# Designing an antibody Fv against ribosomal protein uL29

The target is large ribosomal subunit protein uL29 from Planctomycetota: MKTKELRDLTDDDLQQILDDTCRRLFELRVQAQAERLDAPSELLRSRKLIARIKTVQREKELAHGTVAETNDDESVATAVENGGQE

The starting Fv, numbered sequentially along each chain, is: VH: EVQLVESGGGLVKPGGSLRLSCAASGFLFSLAWMHWVRQTPEKRLEWVATINVFGKDKYFPDSVKGRFTISRDNAKNSLYLQMNSLRAEDTAVYYCARDLNFDPDDDSFTLYVWGQGTTVTVSS VL: DIVMTQTPLSLSVTPGQPASISCKSSQRLLSSSGNISLNWYLQKPGQSPQLLIYYASNRASGVPDRFSGSGSGTDFTLKISRVEAEDVGVYYCMQSLNTRLTFGGGTKVEIK

Co-folded model of the target and the binder:
């Protein structure tokens, strides 16, 4: 997946890629714990791709005014923006 | 372990059609750009097709554009090459290849894993 | 399309001696991100091609350090510092700018 193409995708496609990439990152972390990771750069690429997807999702929210329409429920908009990320 | 296994090659007459399959395992197929590359009897490598992760963006050289199409089924971890109006010059070993996106901000491709190939012979 | 020209067509090397393969492109291979979109592949006898070098100079995982890539602009070189019997095969360069991939004609490396 290329970063520049993320912006042309639907919200559903972006979410699907995010879910798949997070699953892959988990698998890579398990392999690293077992000292069997053959391609350490894949860990970095997966993290980078996740960050890019979240940036694009945030850009789409701001462009569509979705956050503004939920202002009287700021916690929902903030939760969507943060994606439970910490 | 990452594996790509091509199938569907065979002997076909000029003007005929053939569908190649590539079964993928050991990686997140839905996150990988995929390619078809062929090797002619003269041992030249020729790019044949590229498909993005969603199967929406498809790229071909002029030599096969309009005759070949590429598709994928992410639920089945499968890549396909539909070859129509086959010509003698399409005779080759056909490889599927997984792209490895070393830098997602970069537009280049790297054919990281190749299958074993499937042989297509176009002959009268 | 970008034409990739490899020289020599074949190379016969005494074991333990160095080897050098040239690849020239008809255009510069610099991507918008600043990477050189040039790869090297080795096809050993009876095998599929395998990645050796990406971005002109980066070794792929598991590739011995006797392999090195260099070059910029339109001129690229693959060097093998000490050729071993397992290095026999055909070496290909490839470019991938603008979602159009083209290969060099290949260089066959043999042990004499």
């Amino acid at each position: 997946m290329k970063t520049k193409e993320l912006r042309d995708l639907t919200d559903d496609d972006l979410q699907q890629i995010l879910d798949d990439t997070c699953r892959r990152l988990f698998e890579l972390r398990v392999q690293a714990q077992a000292e069997r990771l053959d391609a350490p750069s894949e860990l970095l690429r997966s993290r980078k791709l996740i960050a890019r997807i979240k940036t694009v999702q945030r850009e789409k929210e701001l462009a569509h005014g979705t956050v503004a329409e939920t202002n009287d429920d700021e916690s929902v908009a903030t939760a969507v923006e943060n994606g439970g990320q910490e | 372990e990452v594996q790509l296994v091509e199938s569907g090659g065979g002997l076909v007459k000029p003007g005929g059609s053939l569908r190649l399959s590539c079964a993928a395992s050991g990686f997140l197929f839905s996150l990988a750009w995929m390619h078809w590359v062929r090797q002619t009897p003269e041992k030249r490598l020729e790019w044949v097709a590229t498909i993005n992760v969603f199967g929406k963006d498809k790229y071909f050289p002029d030599s096969v554009k309009g005759r070949f199409t590429i598709s994928r089924d992410n639920a089945k971890n499968s890549l396909y090459l539909q070859m129509n109006s086959l010509r003698a010059e399409d005779t080759a070993v056909y490889y599927c290849a997984r792209d490895l996106n070393f830098d997602p901000d970069d537009d280049s491709f790297t054919l990281y894993v190749w299958g074993q190939g499937t042989t297509v012979t176009v002959s009268s | 399309d970008i034409v990739m020209t490899q020289t020599p067509l074949s190379l016969s090397v005494t074991p333990g001696q160095p080897a050098s393969i040239s690849c020239k492109s008809s255009q510069r291979l610099l991507s918008s991100s600043g990477n050189i979109s040039l790869n090297w592949y080795l096809q050993k006898p009876g095998q599929s091609p395998q990645l050796l070098i990406y971005y002109a100079s980066n070794r792929a995982s598991g590739v011995p350090d006797r392999f090195s890539g260099s070059g910029s602009g339109t001129d690229f070189t693959l060097k093998i510092s000490r050729v071993e019997a397992e290095d026999v095969g055909v070496y290909y360069c490839m470019q991938s700018l603008n979602t159009r991939l083209t290969f060099g004609g290949g260089t066959k490396v043999e042990i004499k």

Every structure and every effect on binding described here is a computed estimate, and none has been measured.

## The VH CDR1 and CDR2 loops

What happens when VH Trp33Phe/Phe54Tyr exchanges two aromatic residues for close relatives? Predicted affinity is lower than for the starting design, which remains our template, the best design so far. CDR1 loses an indole and its hydrogen bond donor, while CDR2 gains a hydroxyl. Neither design has a reliable placement on the target, so contacts cannot explain the result.

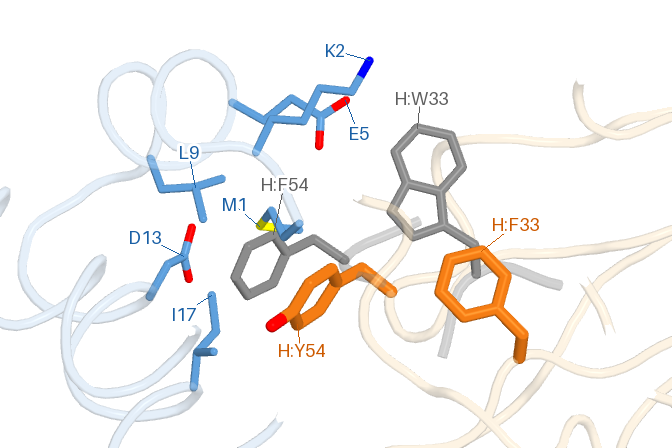
VH Trp33Phe/Phe54Tyr near target Met1, Lys2, Glu5 and Leu9, with old side chains in gray, new ones in orange and target residues in blue. Dashes in these pictures mark polar contacts in a single prediction; only those that persist from model to model count as bonds in the text.

How does VH Tyr59His, at the end of CDR2, fare? It is predicted to be neutral, and the template keeps its tyrosine. A smaller, more polar ring seems tolerated, though we cannot tell whether either ring meets the target.

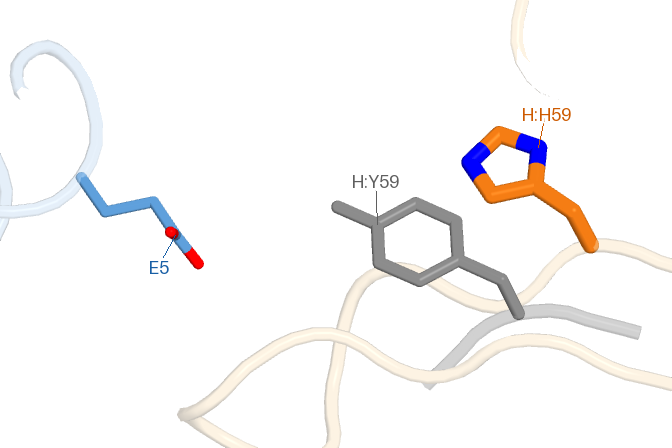
VH Tyr59His with target Glu5.

What if CDR1 takes a proline, with VH Trp33Pro? The variant is a poorer predicted binder. Proline removes both the broad aromatic surface and the backbone NH, and it constrains the loop. Any of these could matter, but the binding geometry is too uncertain to say which.

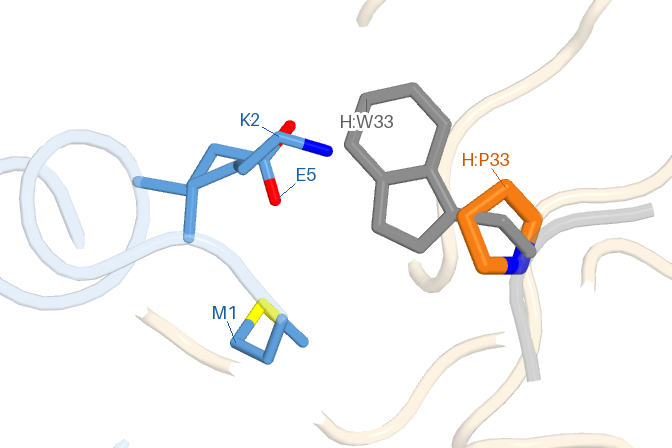
VH Trp33Pro beside target Met1, Lys2 and Glu5.

What does VH Phe54Leu do, keeping this CDR2 position hydrophobic without a ring? Predicted affinity is about the same, and the template stands. This suggests that aromaticity here contributes little, although the Fv still has no dependable orientation.

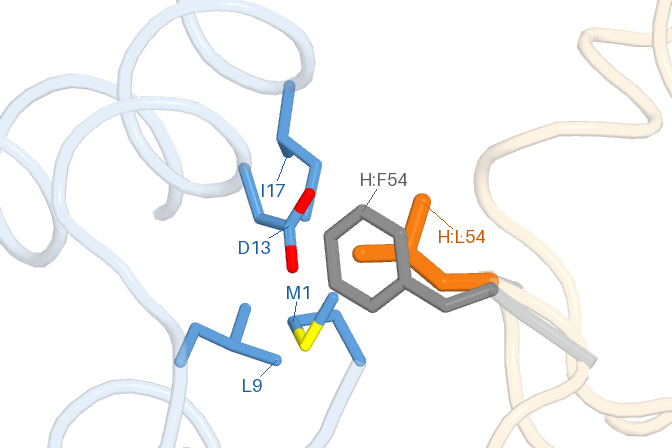
VH Phe54Leu with target Met1, Leu9, Asp13 and Ile17.

## VH CDR3 and the surrounding loops

What follows when VH Asp105Gln/Asp107Leu removes two acids from CDR3? The pair is predicted to be deleterious. The loop's run of three aspartates may support its shape or attract basic target residues, but we have no trustworthy contacts with which to test either idea.

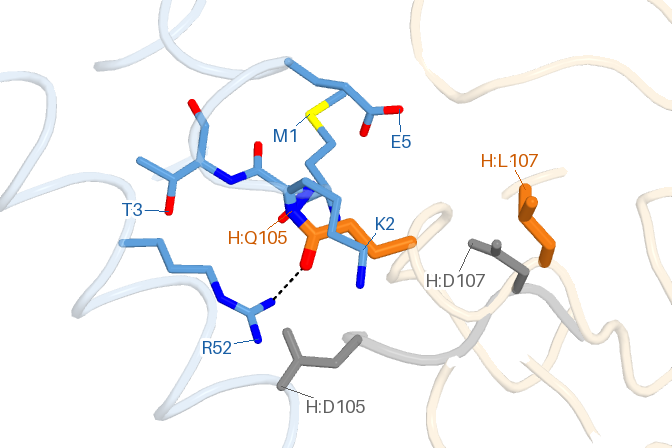
VH Asp105Gln/Asp107Leu near target Lys2, Thr3 and Arg52, with the old binder laid onto the new pose.

How about two tyrosines, VH Ser30Tyr/Asp105Tyr? Predicted affinity falls. Tyrosine is common in antibody binding sites, yet adding it to CDR1 and CDR3 leaves the complex unresolved. This round also removes VH Asp105, again alongside a second mutation, so the cause stays open.

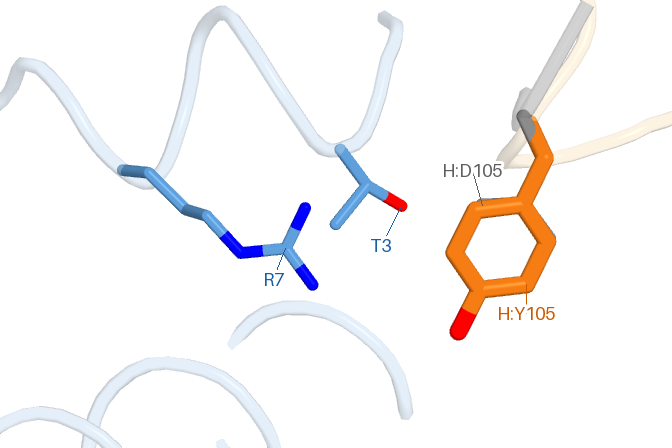
VH Asp105Tyr with target Thr3 and Arg7, the old binder superimposed on the new pose.

And VH Leu31Tyr/Pro104Ser? This too gives a poorer predicted binder. It adds bulk to CDR1 and lifts a backbone restraint from CDR3. A looser loop can cost more to order on binding, though without a settled complex that is conjecture.

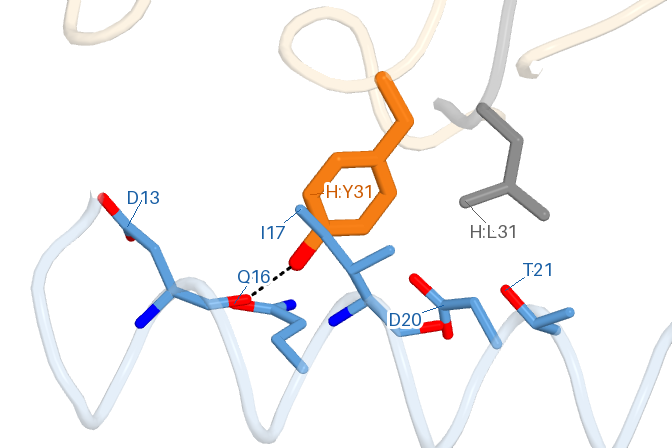
VH Leu31Tyr among target Asp13, Gln16, Ile17, Asp20 and Thr21.

What if both chains change, with VH Gly26Val in CDR1 and VL Ser61Arg in CDR2? The combination is predicted to be deleterious. Valine restricts the backbone more than glycine does, and arginine adds a long, positive side chain. No reliable contacts distinguish their effects.

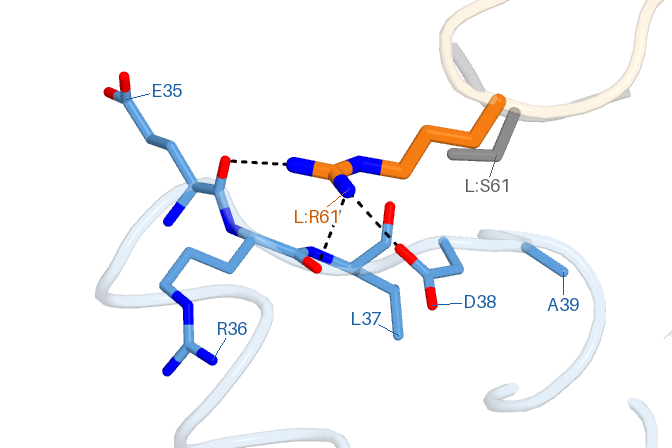
VL Ser61Arg beside target Glu35 through Ala39, with the old binder overlaid on the new pose.

Where does VH Asp57Asn/Asp107Trp take us? Predicted affinity is lower, so the starting design is still the template. CDR2 and CDR3 each lose a negative charge, and CDR3 gains a large ring. The placement remains uncertain and offers no explanation.

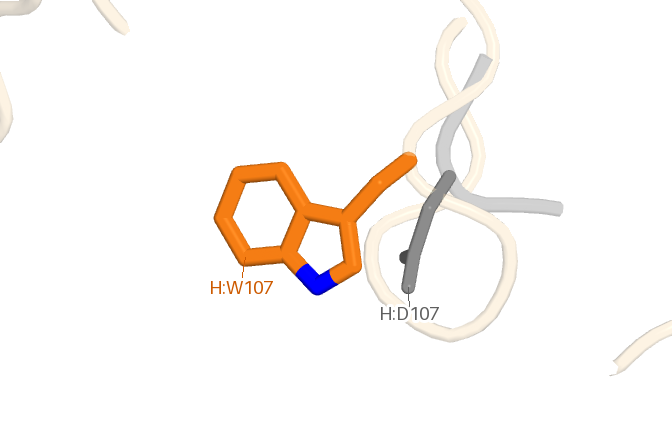
VH Asp107Trp, with the old binder laid onto the new pose and no target residue near enough to draw.

## VH CDR1 and the target's N-terminal region

What comes of adding an acid to CDR1 with VH Ala32Glu? Predicted affinity is higher, and this variant becomes the template. The Fv now has a credible placement, with VH Leu31 and Trp33 against the target's first few residues. VH Glu32 itself only grazes target Met1, so its direct contacts do not explain the gain. Its charge may suit the basic groups nearby.

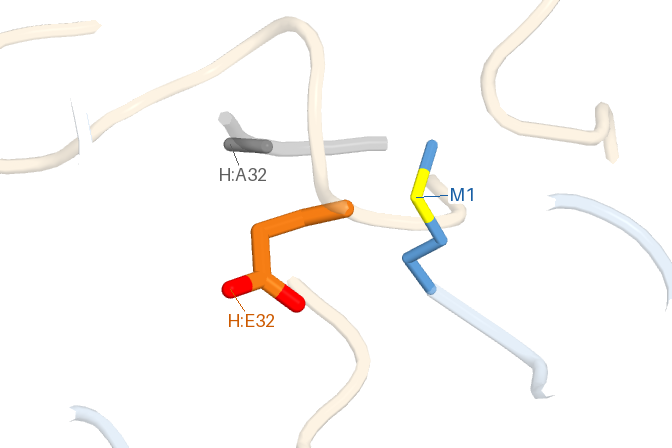
VH Ala32Glu next to target Met1.

From this template, what does VH Leu28Asp/Trp33Gln do? It is predicted to be deleterious and is set aside. In the template, VH Leu28 rests on target Arg24, while VH Trp33 lies against target Lys2 and Glu5 and hydrogen bonds to the latter. With the mutations, the placement becomes unreliable again. Glutamine can donate a hydrogen bond but lacks the indole's broad face, a plausible cost that we cannot separate from the aspartate's.

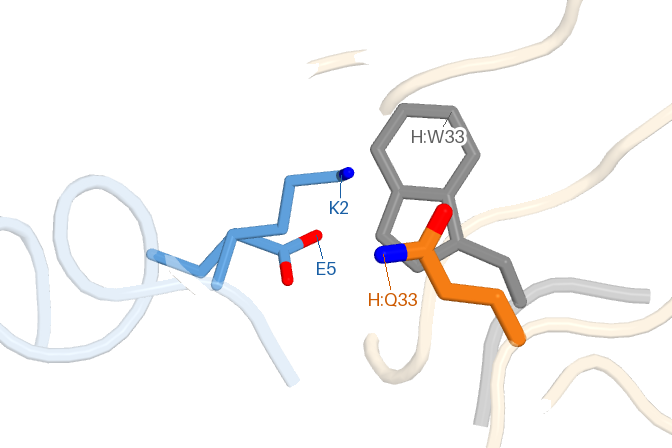
VH Trp33Gln with target Lys2 and Glu5.

How does VH Leu31Val/Phe54Arg compare? It is a better predicted binder, and both mutations are carried forward. VH Val31 keeps the backbone hydrogen bond and packing with target Met1, and touches target Leu49 in place of Ile17. VH Phe54 lies against target Met1, Glu5 and Leu9, whereas arginine keeps Leu9 and forms a salt bridge with target Asp13.

A long aliphatic stem with a charged tip plausibly suits a leucine next to an acid, though this round does not isolate it. The predicted gain comes despite VH Leu28 leaving target Arg24 and VH Val53 losing a backbone hydrogen bond to target Glu5.

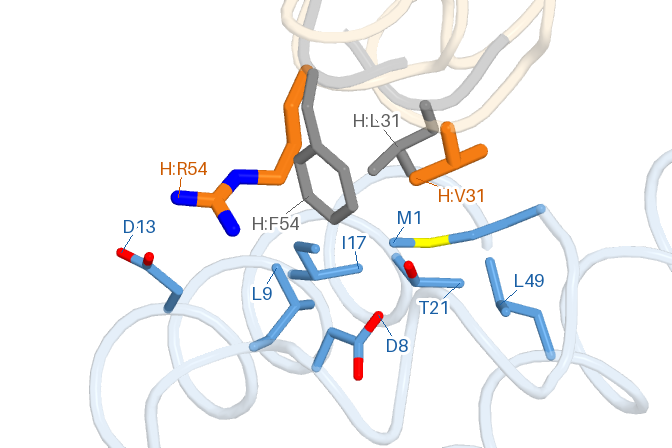
VH Leu31Val/Phe54Arg among target Met1, Leu9, Asp13, Ile17 and Leu49.

What if the leucine returns alongside a CDR3 mutation, as VH Val31Leu/Phe109Gln? Predicted affinity drops, and the template holds. VH Leu31 retains the backbone bond to target Met1 but packs against Ile17 instead of Met1 and Leu49. VH Val2 loses target Glu42, and VH Leu28 shifts from target Asp20 to Arg24. Valine may fit better beside target Met1, but VH Gln109 could also matter, even though it only brushes target Lys2, as the phenylalanine does.

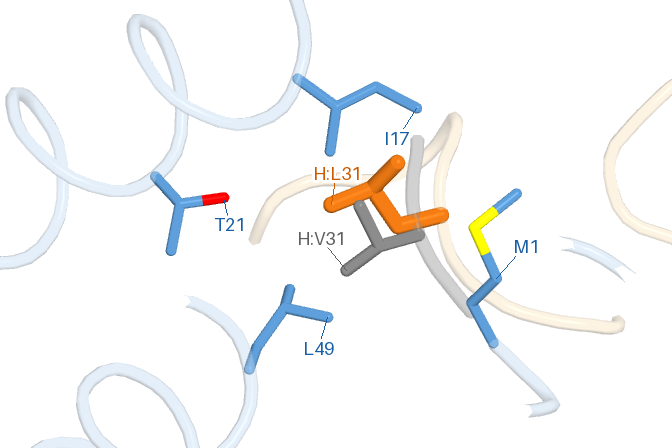
VH Val31Leu with target Met1, Ile17, Thr21 and Leu49.

What would you expect from VH Phe27His alone? It gives a poorer predicted binder. The phenylalanine hardly meets target Arg24 and Glu42, whereas histidine makes backbone hydrogen bonds to both, packs against target Arg24 and Leu28, and hydrogen bonds to target Gln31. However, VH Gly26 loses its backbone bond to target Arg24, and VH Leu28 leaves target Asp20 and Thr21. The new contacts seem to come at the expense of the loop's overall fit.

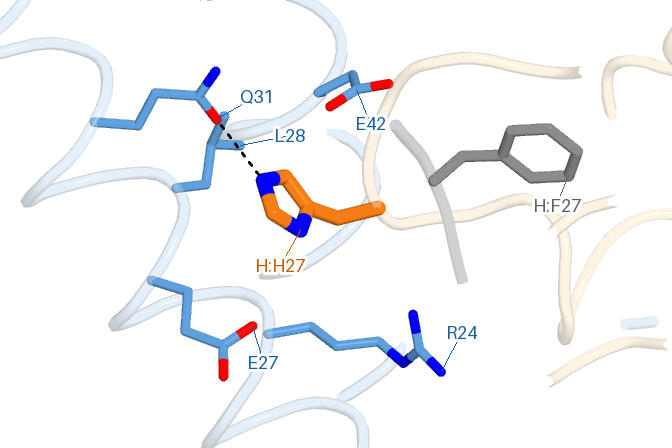
VH Phe27His near target Arg24, Glu27, Leu28, Gln31 and Glu42.

## Around target Thr21 and Arg45

How does VH Leu28Gln/Tyr112Trp, spanning CDR1 and CDR3, turn out? It is predicted to be beneficial and becomes the template. Where VH Leu28 packs against target Asp20 and Thr21, glutamine both touches Thr21 and hydrogen bonds to it. VH Trp112 rests on target Arg45 as the tyrosine does, offering a larger ring. Either mutation could be responsible.

Elsewhere, VH Leu100 trades packing against target Arg45 for a backbone hydrogen bond to it. VH Glu1 gains a backbone bond to target Asp38, and VH Asn52 gains a hydrogen bond to target Glu5.

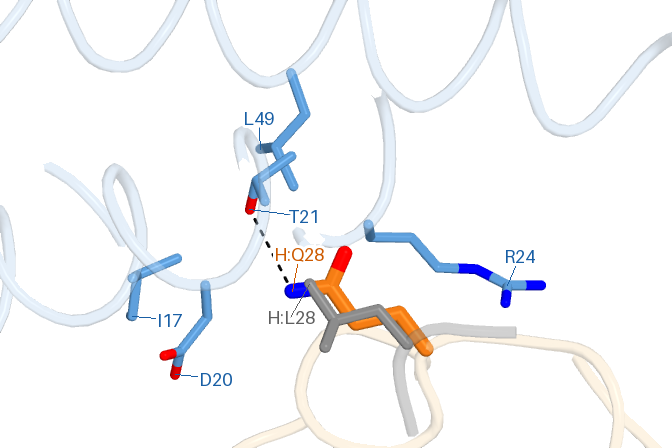
VH Leu28Gln with target Ile17, Asp20, Thr21 and Arg24.

What about VH Asp99Tyr at the base of CDR3? Predicted affinity is far lower. The aspartate only skims target Arg45, and tyrosine finds no lasting partner. Yet the hydrogen bonds just gained by VH Glu1, Asn52 and Leu100 disappear, while VH Phe109 settles against target Lys2. The aspartate probably helps shape the loop in a way that a bulky, neutral ring cannot.

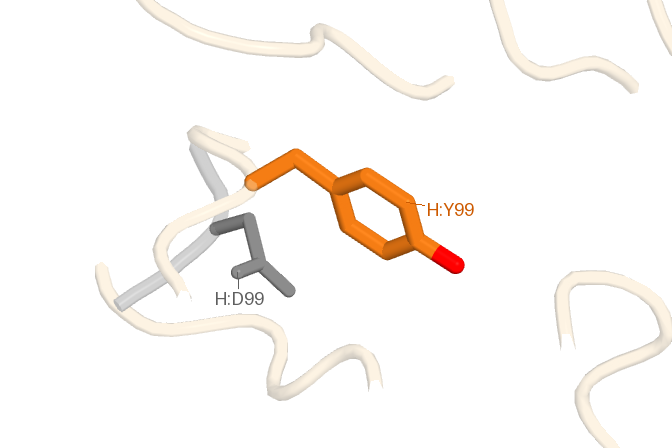
VH Asp99Tyr, with no target residue close enough to show.

What happens back in CDR1 with VH Gln28Leu/Trp33His? The result is a much poorer predicted binder. VH Leu28 still touches target Thr21 but loses the hydrogen bond. VH His33 keeps target Lys2 but gives up both packing and hydrogen bonding with Glu5, perhaps because its ring is too small. VH Glu1 also loses its bond to target Asp38, and new packing of VH Asn101 against target Met1 does not compensate. We cannot apportion the loss between the two mutations.

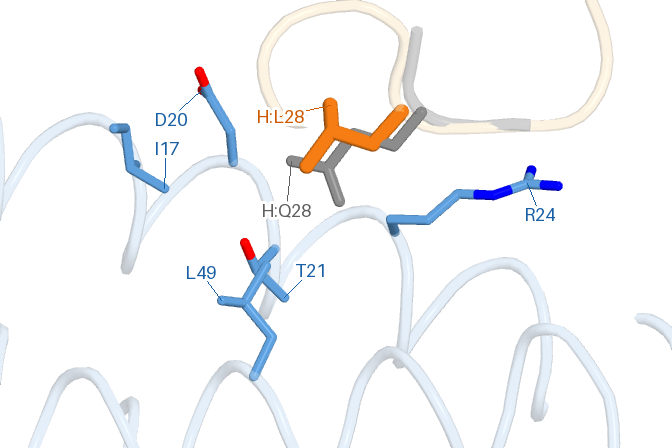
VH Gln28Leu beside target Ile17, Asp20, Thr21 and Arg24.

And what does VH Arg98Leu do at the start of CDR3? It is predicted to be strongly deleterious. The arginine sits near the like charge of target Arg45 but forms a salt bridge with target Glu42, while leucine holds no steady contact. The salt bridge from VH Glu32 to target Arg45, present in this template, also goes. So do the backbone bonds from VH Glu1 and Leu100, the latter reverting to packing. These losses appear to outweigh any relief from repulsion.

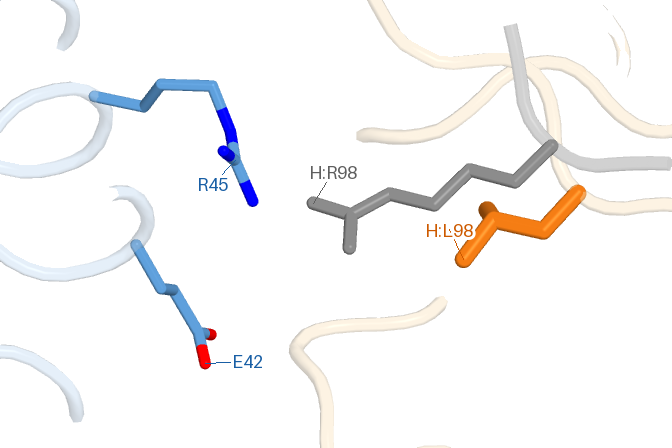
VH Arg98Leu with target Glu42 and Arg45.

## The whole interface

The best design overall carries VH Leu28Gln/Leu31Val/Ala32Glu/Phe54Arg/Tyr112Trp. It is a far better predicted binder than the start, with a confidently modelled interface.

Its sequence is: VH: EVQLVESGGGLVKPGGSLRLSCAASGFQFSVEWMHWVRQTPEKRLEWVATINVRGKDKYFPDSVKGRFTISRDNAKNSLYLQMNSLRAEDTAVYYCARDLNFDPDDDSFTLWVWGQGTTVTVSS VL: DIVMTQTPLSLSVTPGQPASISCKSSQRLLSSSGNISLNWYLQKPGQSPQLLIYYASNRASGVPDRFSGSGSGTDFTLKISRVEAEDVGVYYCMQSLNTRLTFGGGTKVEIK

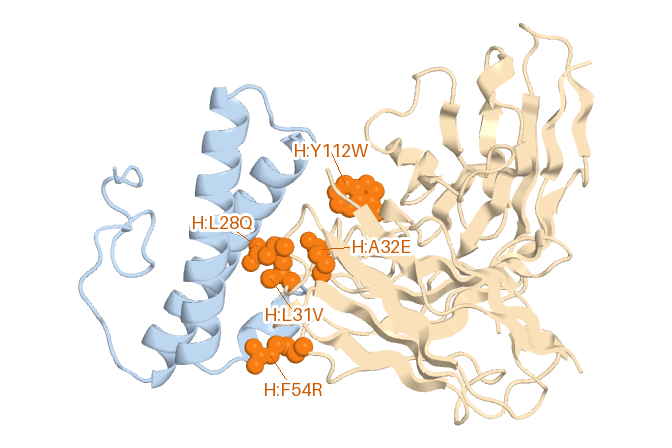
The final complex, with the target in pale blue, the binder in pale orange and side chains that differ from the start as orange spheres.

What does this target want from a binder? The predictions favor a VH surface that grips its N-terminus. VH Val31 holds target Met1, VH Trp33 spans target Lys2 and Glu5, and VH Asn52 and Val53 also bond to that glutamate. VH Asn101, Pro104, Asp105 and Asp106 add hydrogen bonds to the target's first three residues, several through backbone atoms.

Along the target's helices, the predictions favor matched charges: VH Arg54 with target Asp13, VH Arg98 with target Glu42, and VH Glu32 with target Arg45. The preferred design also offers an amide, VH Gln28, to target Thr21 and a broad ring, VH Trp112, to target Arg45. Of the retained mutations, only VH Ala32Glu is tested alone.

The predictions argue against replacing VH Trp33, putting histidine at VH 27, or swapping the charged VH Arg98 and Asp99 for leucine and tyrosine, respectively. More tentatively, they disfavor removing the other CDR3 acids. They favor side chains that preserve their neighbors' hydrogen bonds, even where the side chain itself scarcely reaches the target.